# Designing a minibinder against a Fagaceae histidine-containing phosphotransfer protein

The target was a histidine-containing phosphotransfer protein from Fagaceae.

Target sequence: MASSSLQQQIASMRQSLFDEGIIDRDRFIQLETMTNPDFVNIVIEAYFKDSPKAINDIENALEANPLNVTELDRCLHIFKDGNDCIGASKVITEINNIKFFCYDKDMERSKSRAALVTMQQEYIILKSKLEAYLALLRQAALAPVSMSNTNPPGQGSANGND

Starting minibinder sequence: MKKLEKILKEFKKMRERLPGQASIVFIILALEYVIENPDLETMEKYLEKLEKIAEKVSNKEVLEKLGEAIEELAEIIEEEKEKQ

All structures and effects on binding described here were computed, not measured.

## P19Q

The model indicated that P19Q left the strength of the interface essentially intact. The binder's loop residue P19 had only grazed target D50, and glutamine made no consistent contact at all, so there was probably little to lose. The starting design remained the current lead.

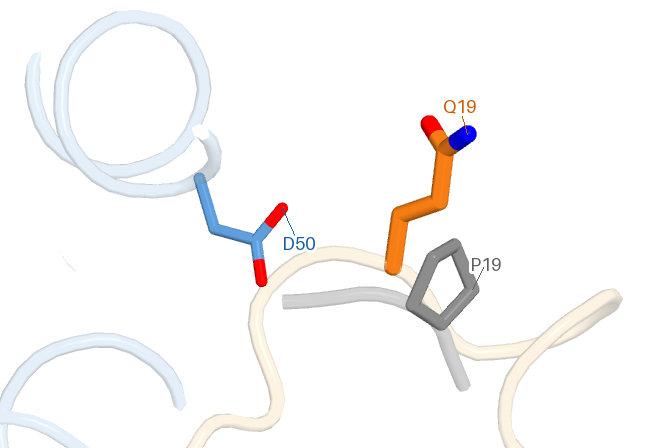
P19Q near target D50, with the old side chain in gray, the new one in orange and target residues in blue. Only one of the repeated predictions is pictured each time, with dashes for its possible hydrogen bonds; the text follows the consensus of the predictions, so the two can differ.

## V57M

On this prediction, V57M would make binding stronger. Both residues at this loop position merely brushed target D81, so the local contacts did not explain the gain. Elsewhere, binder R15 formed a salt bridge with target D50, binder A22 traded target C85 for Y47, and binder F26 reached C85. The longer, flexible methionine may have helped the binder settle differently. This design became the current lead.

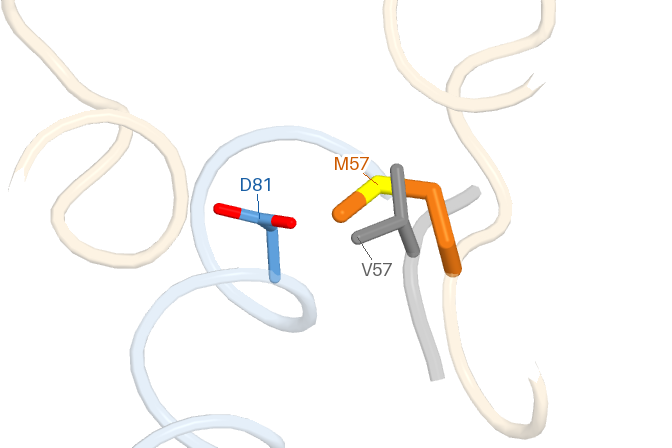
V57M beside target D81.

## V25K

The V25K variant's predicted grip on the target was far looser than the current lead's. Valine, in the binder's second helix, had rested against target A46; with lysine, no reliable binding arrangement emerged. A long, charged side chain is costly to confine against a nonpolar surface, which may account for the result. V25 was retained.

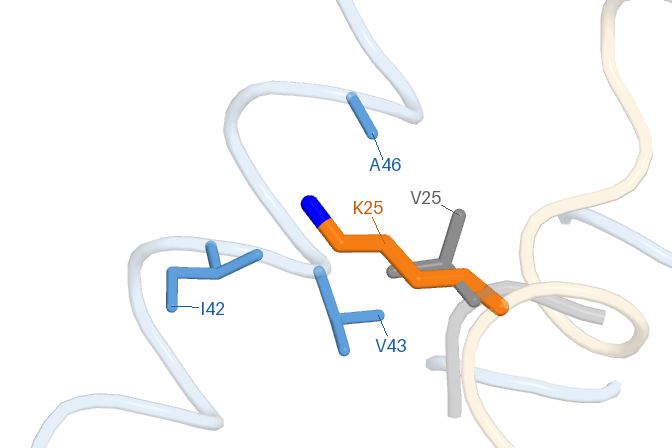
V25K with target I42, V43 and A46.

## S23I

S23I was evaluated for its effect on binding, and the prediction was unfavorable. Isoleucine lay against target C85 in the helix 2 position where serine had done the same. Farther away, binder Y46 lost its hydrogen bond to the backbone of target T35, and binder K52 left target Q30. The extra bulk may have shifted the binder without adding a useful contact. Serine stayed.

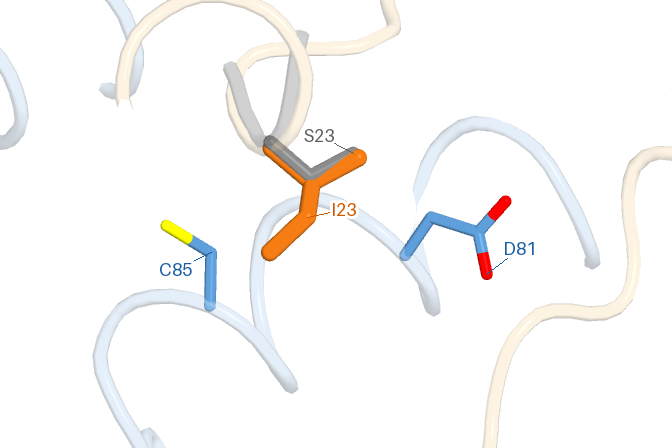
S23I with target D81 and C85.

## Q21A

The computed verdict on Q21A was beneficial. Glutamine in this binder loop had leaned on target D81, whereas alanine only skimmed target D50. The backbone of binder K49 also gained a hydrogen bond to target Q30. Removing a flexible polar side chain may have let the surfaces fit more closely, though the contacts gave no firm explanation. The current lead now carried V57M and Q21A.

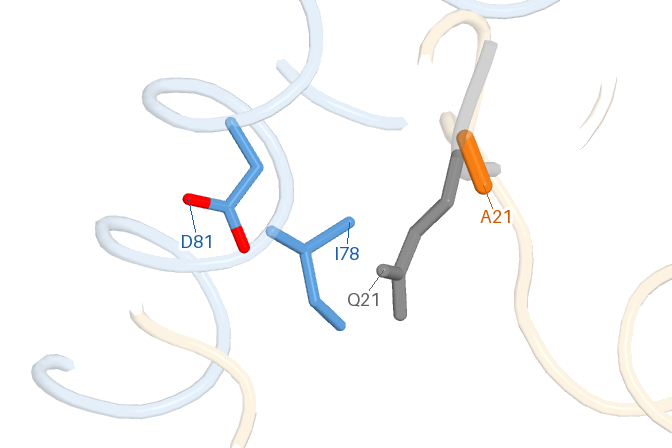
Q21A with target I78 and D81.

## A22Y

A22Y gave a much worse binder in the prediction. The alanine in helix 2 had nestled against target Y47, and with tyrosine the model could not place the binder with confidence. A site that suits a methyl group probably had no room for an aromatic ring. The substitution was discarded.

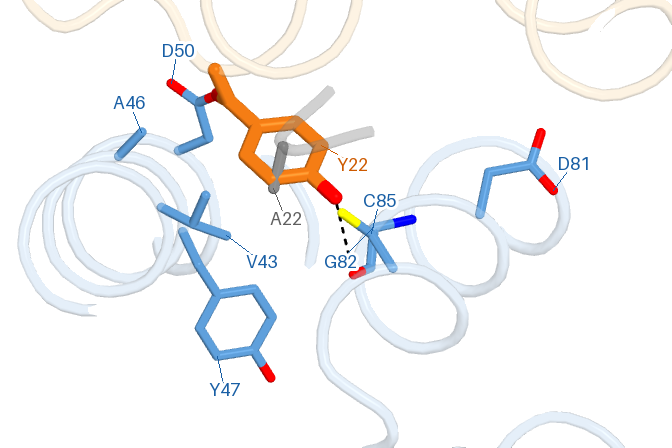
A22Y among target V43, A46, Y47, D50, D81, G82 and C85.

## F26V

The model indicated that F26V greatly weakened the interface. From helix 2, phenylalanine had spanned target L31, M34, V43 and C85. Valine kept V43 and C85 and touched F39, but reached neither L31 nor M34. Binder K45 and K49 lost hydrogen bonds to target T35 and Q30, respectively, despite new bonds from binder G20 to target D50 and binder Y33 to target T35. Valine was probably too small for this hydrophobic patch, and F26 was kept.

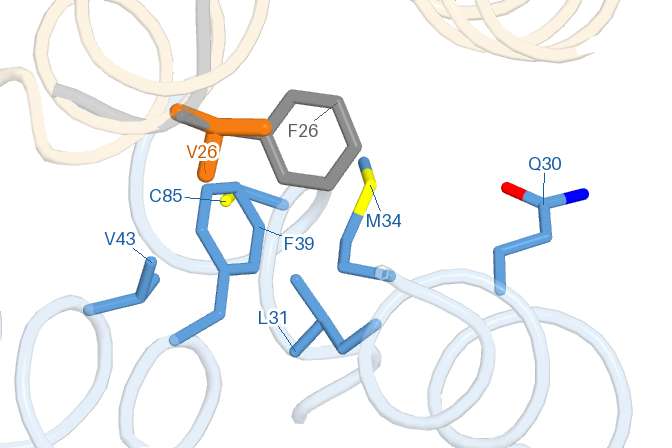
F26V with target Q30, L31, M34, F39, V43 and C85.

## I53R

On this prediction, I53R would make binding about the same. Arginine, in the binder's third helix, preserved isoleucine's contact with target C85 and added a salt bridge to target D84. It also brought its positive charge close to target R27, and binder K45 lost its hydrogen bond to target T35. Gains and losses plausibly cancelled, and the current lead was unchanged.

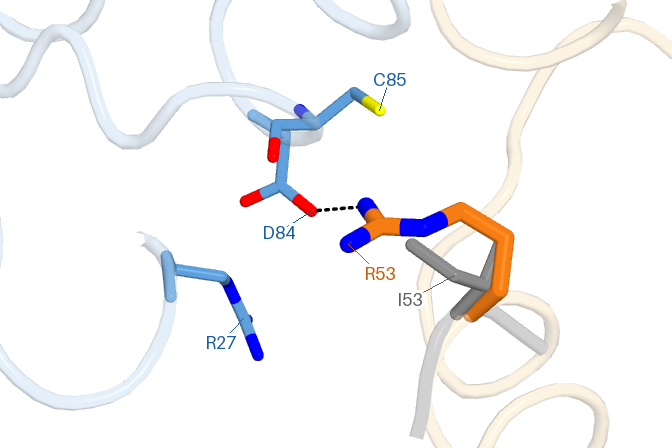
I53R with target R27, D84 and C85.

## K52E

The K52E variant's modelled grip was much looser than before. In helix 3, lysine had lain along target Q30, with its backbone hydrogen-bonded to target R27. Glutamate lost that bond and scarcely reached Q30. Binder K49 also lost its hydrogen bonds to Q30, although binder Y46 gained contact with target T35 and F39. An acid might seem a natural partner for R27, but no salt bridge appeared, and the shorter side chain seemed to give less support around Q30. K52 was retained.

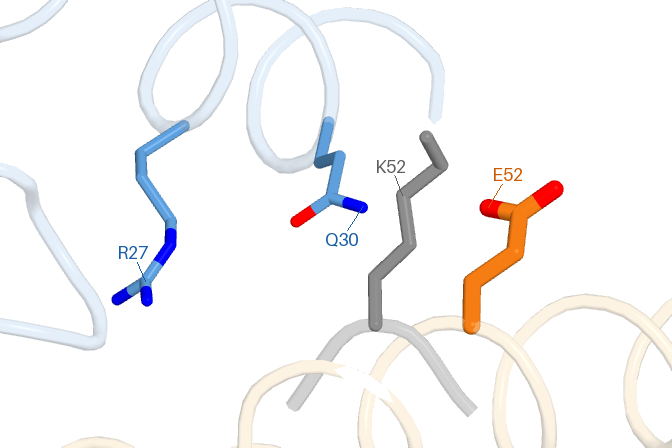
K52E with target R27 and Q30.

## S23W

When S23W was evaluated, the predicted effect on binding was unfavorable. Serine had made only glancing contact with target D81, G82 and C85. Tryptophan spread across target R27, D81, D84 and C85 and hydrogen-bonded to the backbone of D81. However, binder K49 lost its hydrogen bonds to target Q30, and binder K52 lost contact with it too. As with isoleucine, added bulk here appeared to disturb helix 3, and the substitution was dropped.

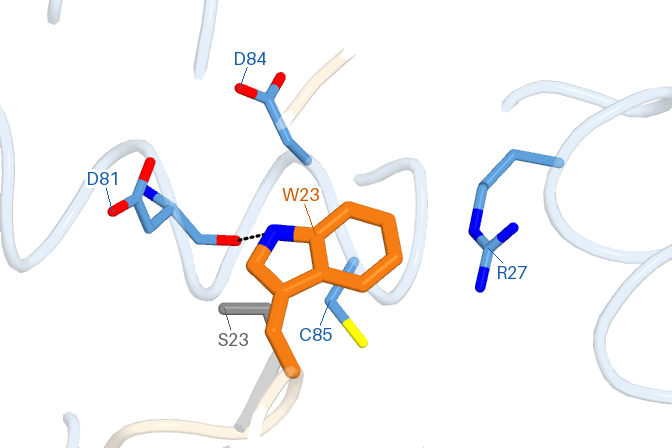
S23W with target R27, D81, D84 and C85.

## K49L

For K49L, the computed verdict was strongly beneficial. This helix 3 lysine had hydrogen-bonded to target Q30 and T33 while lying against Q30 and M34. Leucine gave up those bonds but fitted among target Q30, L31, M34 and F39. Covering this largely hydrophobic patch without burying a charge was probably worth more than the polar contacts.

Neighboring contacts also shifted. Binder L29 moved from target F39 to V43, binder A30 met F39 and binder E41 met target T35, while binder V25 and F26 eased away from target A46 and M34, respectively. K49L joined V57M and Q21A in the current lead.

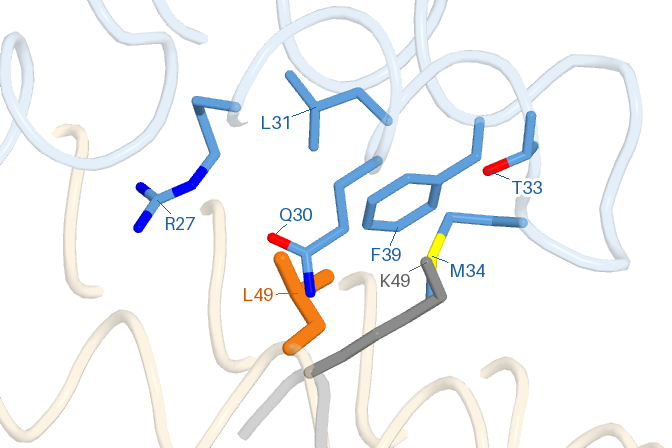
K49L with target R27, Q30, L31, T33, M34 and F39.

## V25I

V25I brought no real change in predicted binding. In the current lead, valine lay at the fringe of target A46 and D50, and isoleucine sat more firmly against A46. The site evidently tolerated a slightly larger nonpolar side chain without rewarding it. Valine was kept.

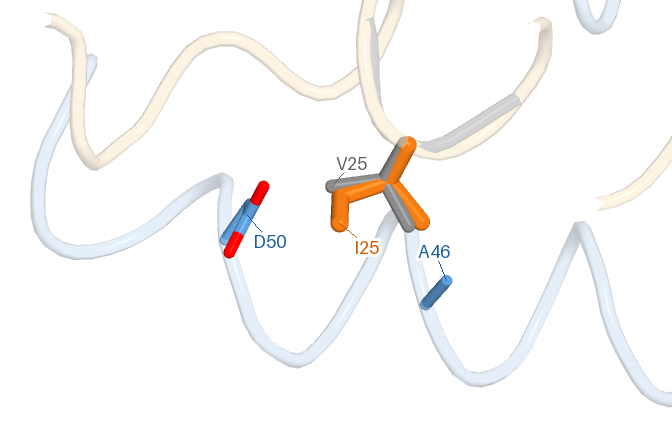
V25I with target A46 and D50.

## L49I

The model indicated that L49I severely weakened the interface. Leucine had engaged target Q30, L31, M34 and F39, but isoleucine retained only M34. Binder Y46 also lost its hydrogen bond to the backbone of target N36. The two isomers are similarly hydrophobic, so shape was the likely cause: isoleucine branches closer to the backbone and apparently could not fill the same space. L49 stayed.

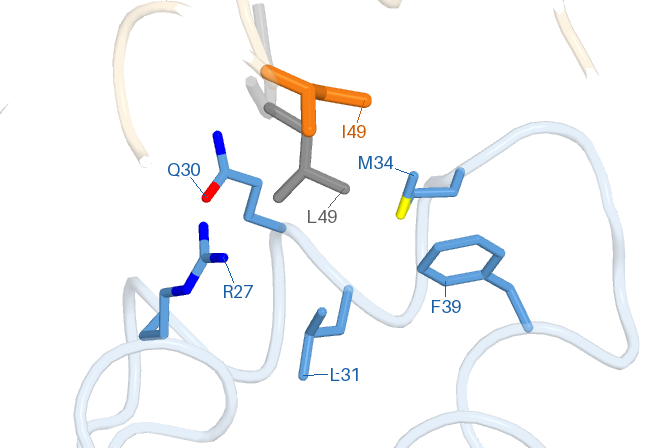
L49I with target R27, Q30, L31, M34 and F39.

## P19I

On this prediction, P19I would make binding no different. The loop proline now rested against target K53, which isoleucine touched only lightly. Since both polar and nonpolar replacements had been tolerated, this position probably contributed little. The current lead kept proline.

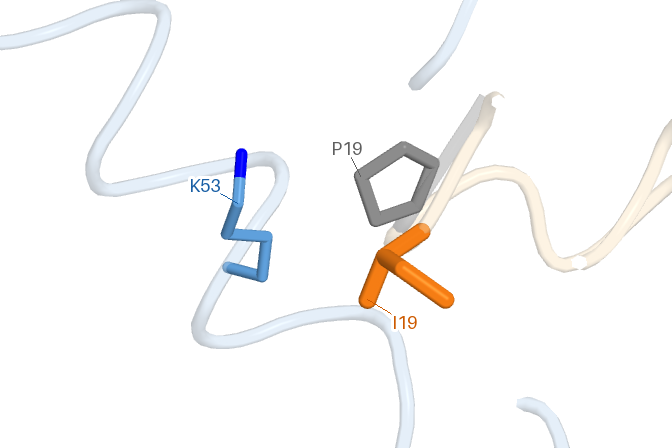
P19I beside target K53.

## F26I

The F26I variant's predicted grip was about as tight as the current lead's. Phenylalanine had contacted target L31, F39, V43 and C85, and isoleucine held only V43 and C85. Binder L29 and A30 lost contact with target V43 and F39, respectively, while binder V25 and T42 gained contact with target A46 and T35.

The contacts alone did not explain why isoleucine fared so much better than valine. Its extra carbon may have helped, or binder L49, absent when valine was tried, may have compensated by covering target L31 and F39. F26 was retained.

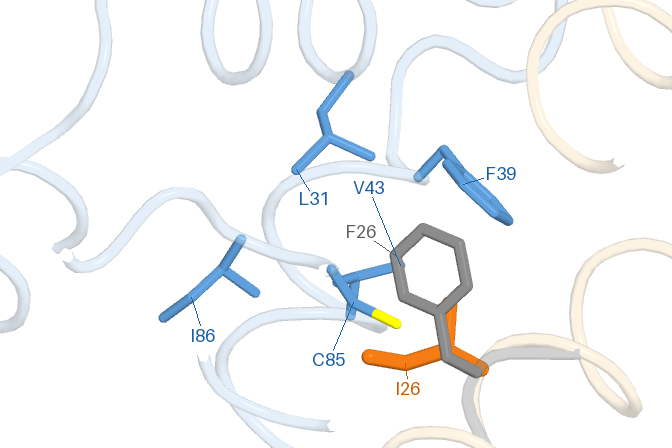
F26I with target L31, F39, V43, C85 and I86.

## V25Y

V25Y was assessed for its effect on binding, and the prediction was highly unfavorable. Valine had only skirted target A46 and D50. Tyrosine hydrogen-bonded to D50 and contacted target G82 and C85, but the binder was docked differently, so these were not simple additions to the existing interface. Together with the lysine and isoleucine designs, this suggested a site suited to compact nonpolar residues. The substitution was discarded.

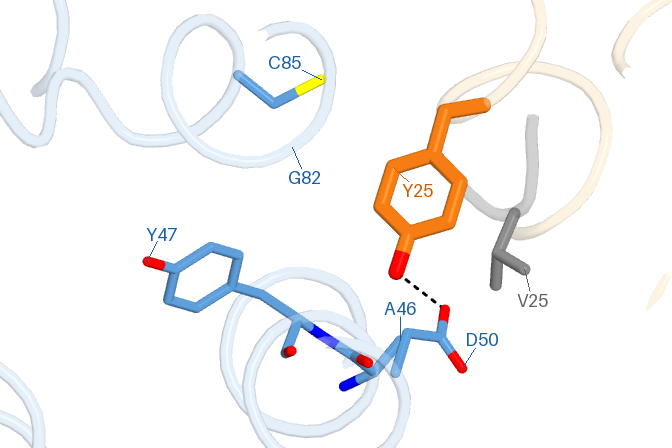
V25Y with target A46, Y47, D50, G82 and C85.

## S58K

The computed verdict on S58K was strongly detrimental. This loop serine had touched target H77 and hydrogen-bonded to target D81 through both its side chain and its backbone. Lysine kept the H77 contact but lost those bonds and formed no salt bridge in exchange. Binder S23 also left D81, and contacts along helix 2 rearranged. The short hydroxyl side chain probably offered a geometry that opposite charge alone could not replace. S58 was kept.

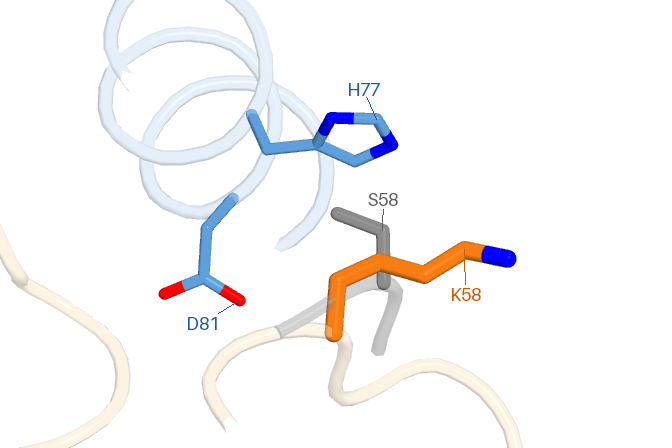
S58K with target H77 and D81.

## Y33F

With Y33F, predicted binding was essentially unchanged. Both rings, projecting from helix 2, lay against target T35 and N36, suggesting that the tyrosine hydroxyl added little. The current lead stood.

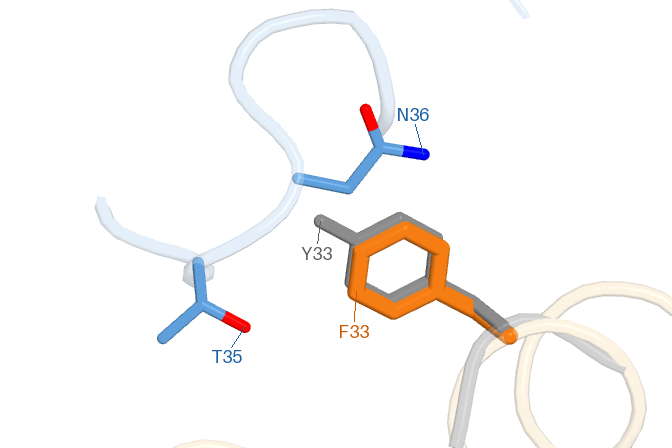
Y33F with target T35 and N36.

## The final design

The best design combined Q21A, K49L and V57M. It was predicted to bind far better than the starting design, and its interface was modelled with confidence.

Final sequence: MKKLEKILKEFKKMRERLPGAASIVFIILALEYVIENPDLETMEKYLELLEKIAEKMSNKEVLEKLGEAIEELAEIIEEEKEKQ

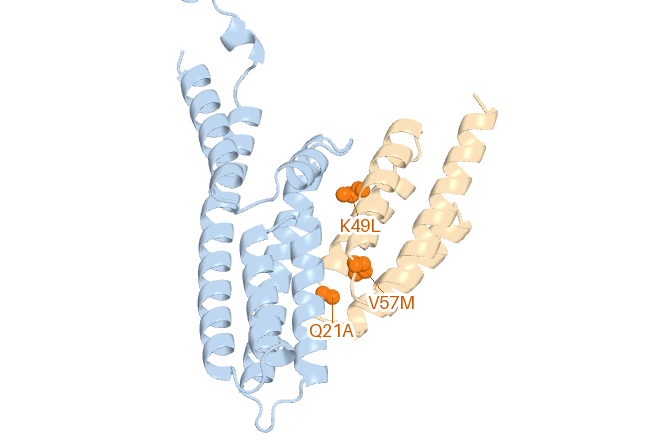
The final complex, with the target in pale blue, the binder in pale orange and the side chains that differ from the start as orange spheres.

## What the predictions favor against this target

The predictions favored nonpolar coverage of target L31, M34, F39, I42, V43 and C85, supplied by binder F26, L29, A30, Y46, L49 and I53. Position 49 gave the largest gain and called specifically for leucine over lysine or isoleucine. Position 26 accepted phenylalanine or, alongside L49, isoleucine, whereas valine fared poorly in an earlier lead.

Small residues were preferred around the start of the binder's second helix: alanine at 21 and 22, serine at 23, and valine or isoleucine at 25. Methionine was favored over valine at 57, for reasons the contacts left unclear. Positions 19, 33 and 53 tolerated the substitutions tried.

Polar contacts bordered the hydrophobic center. Binder S58 and the backbone of N59 hydrogen-bonded to target D81, binder R15 paired with target D50, and binder T42, K45 and Y46 bonded to the target segment from T33 to N36. Of these binder residues, only S58 was substituted, and the prediction strongly preferred serine.

The predictions argued against bulk at binder positions 22 and 23, tyrosine or lysine at 25, glutamate at 52 and lysine at 58. Overall, they favored side chains whose size and shape matched the target surface over those that merely offered more contacts or a complementary charge.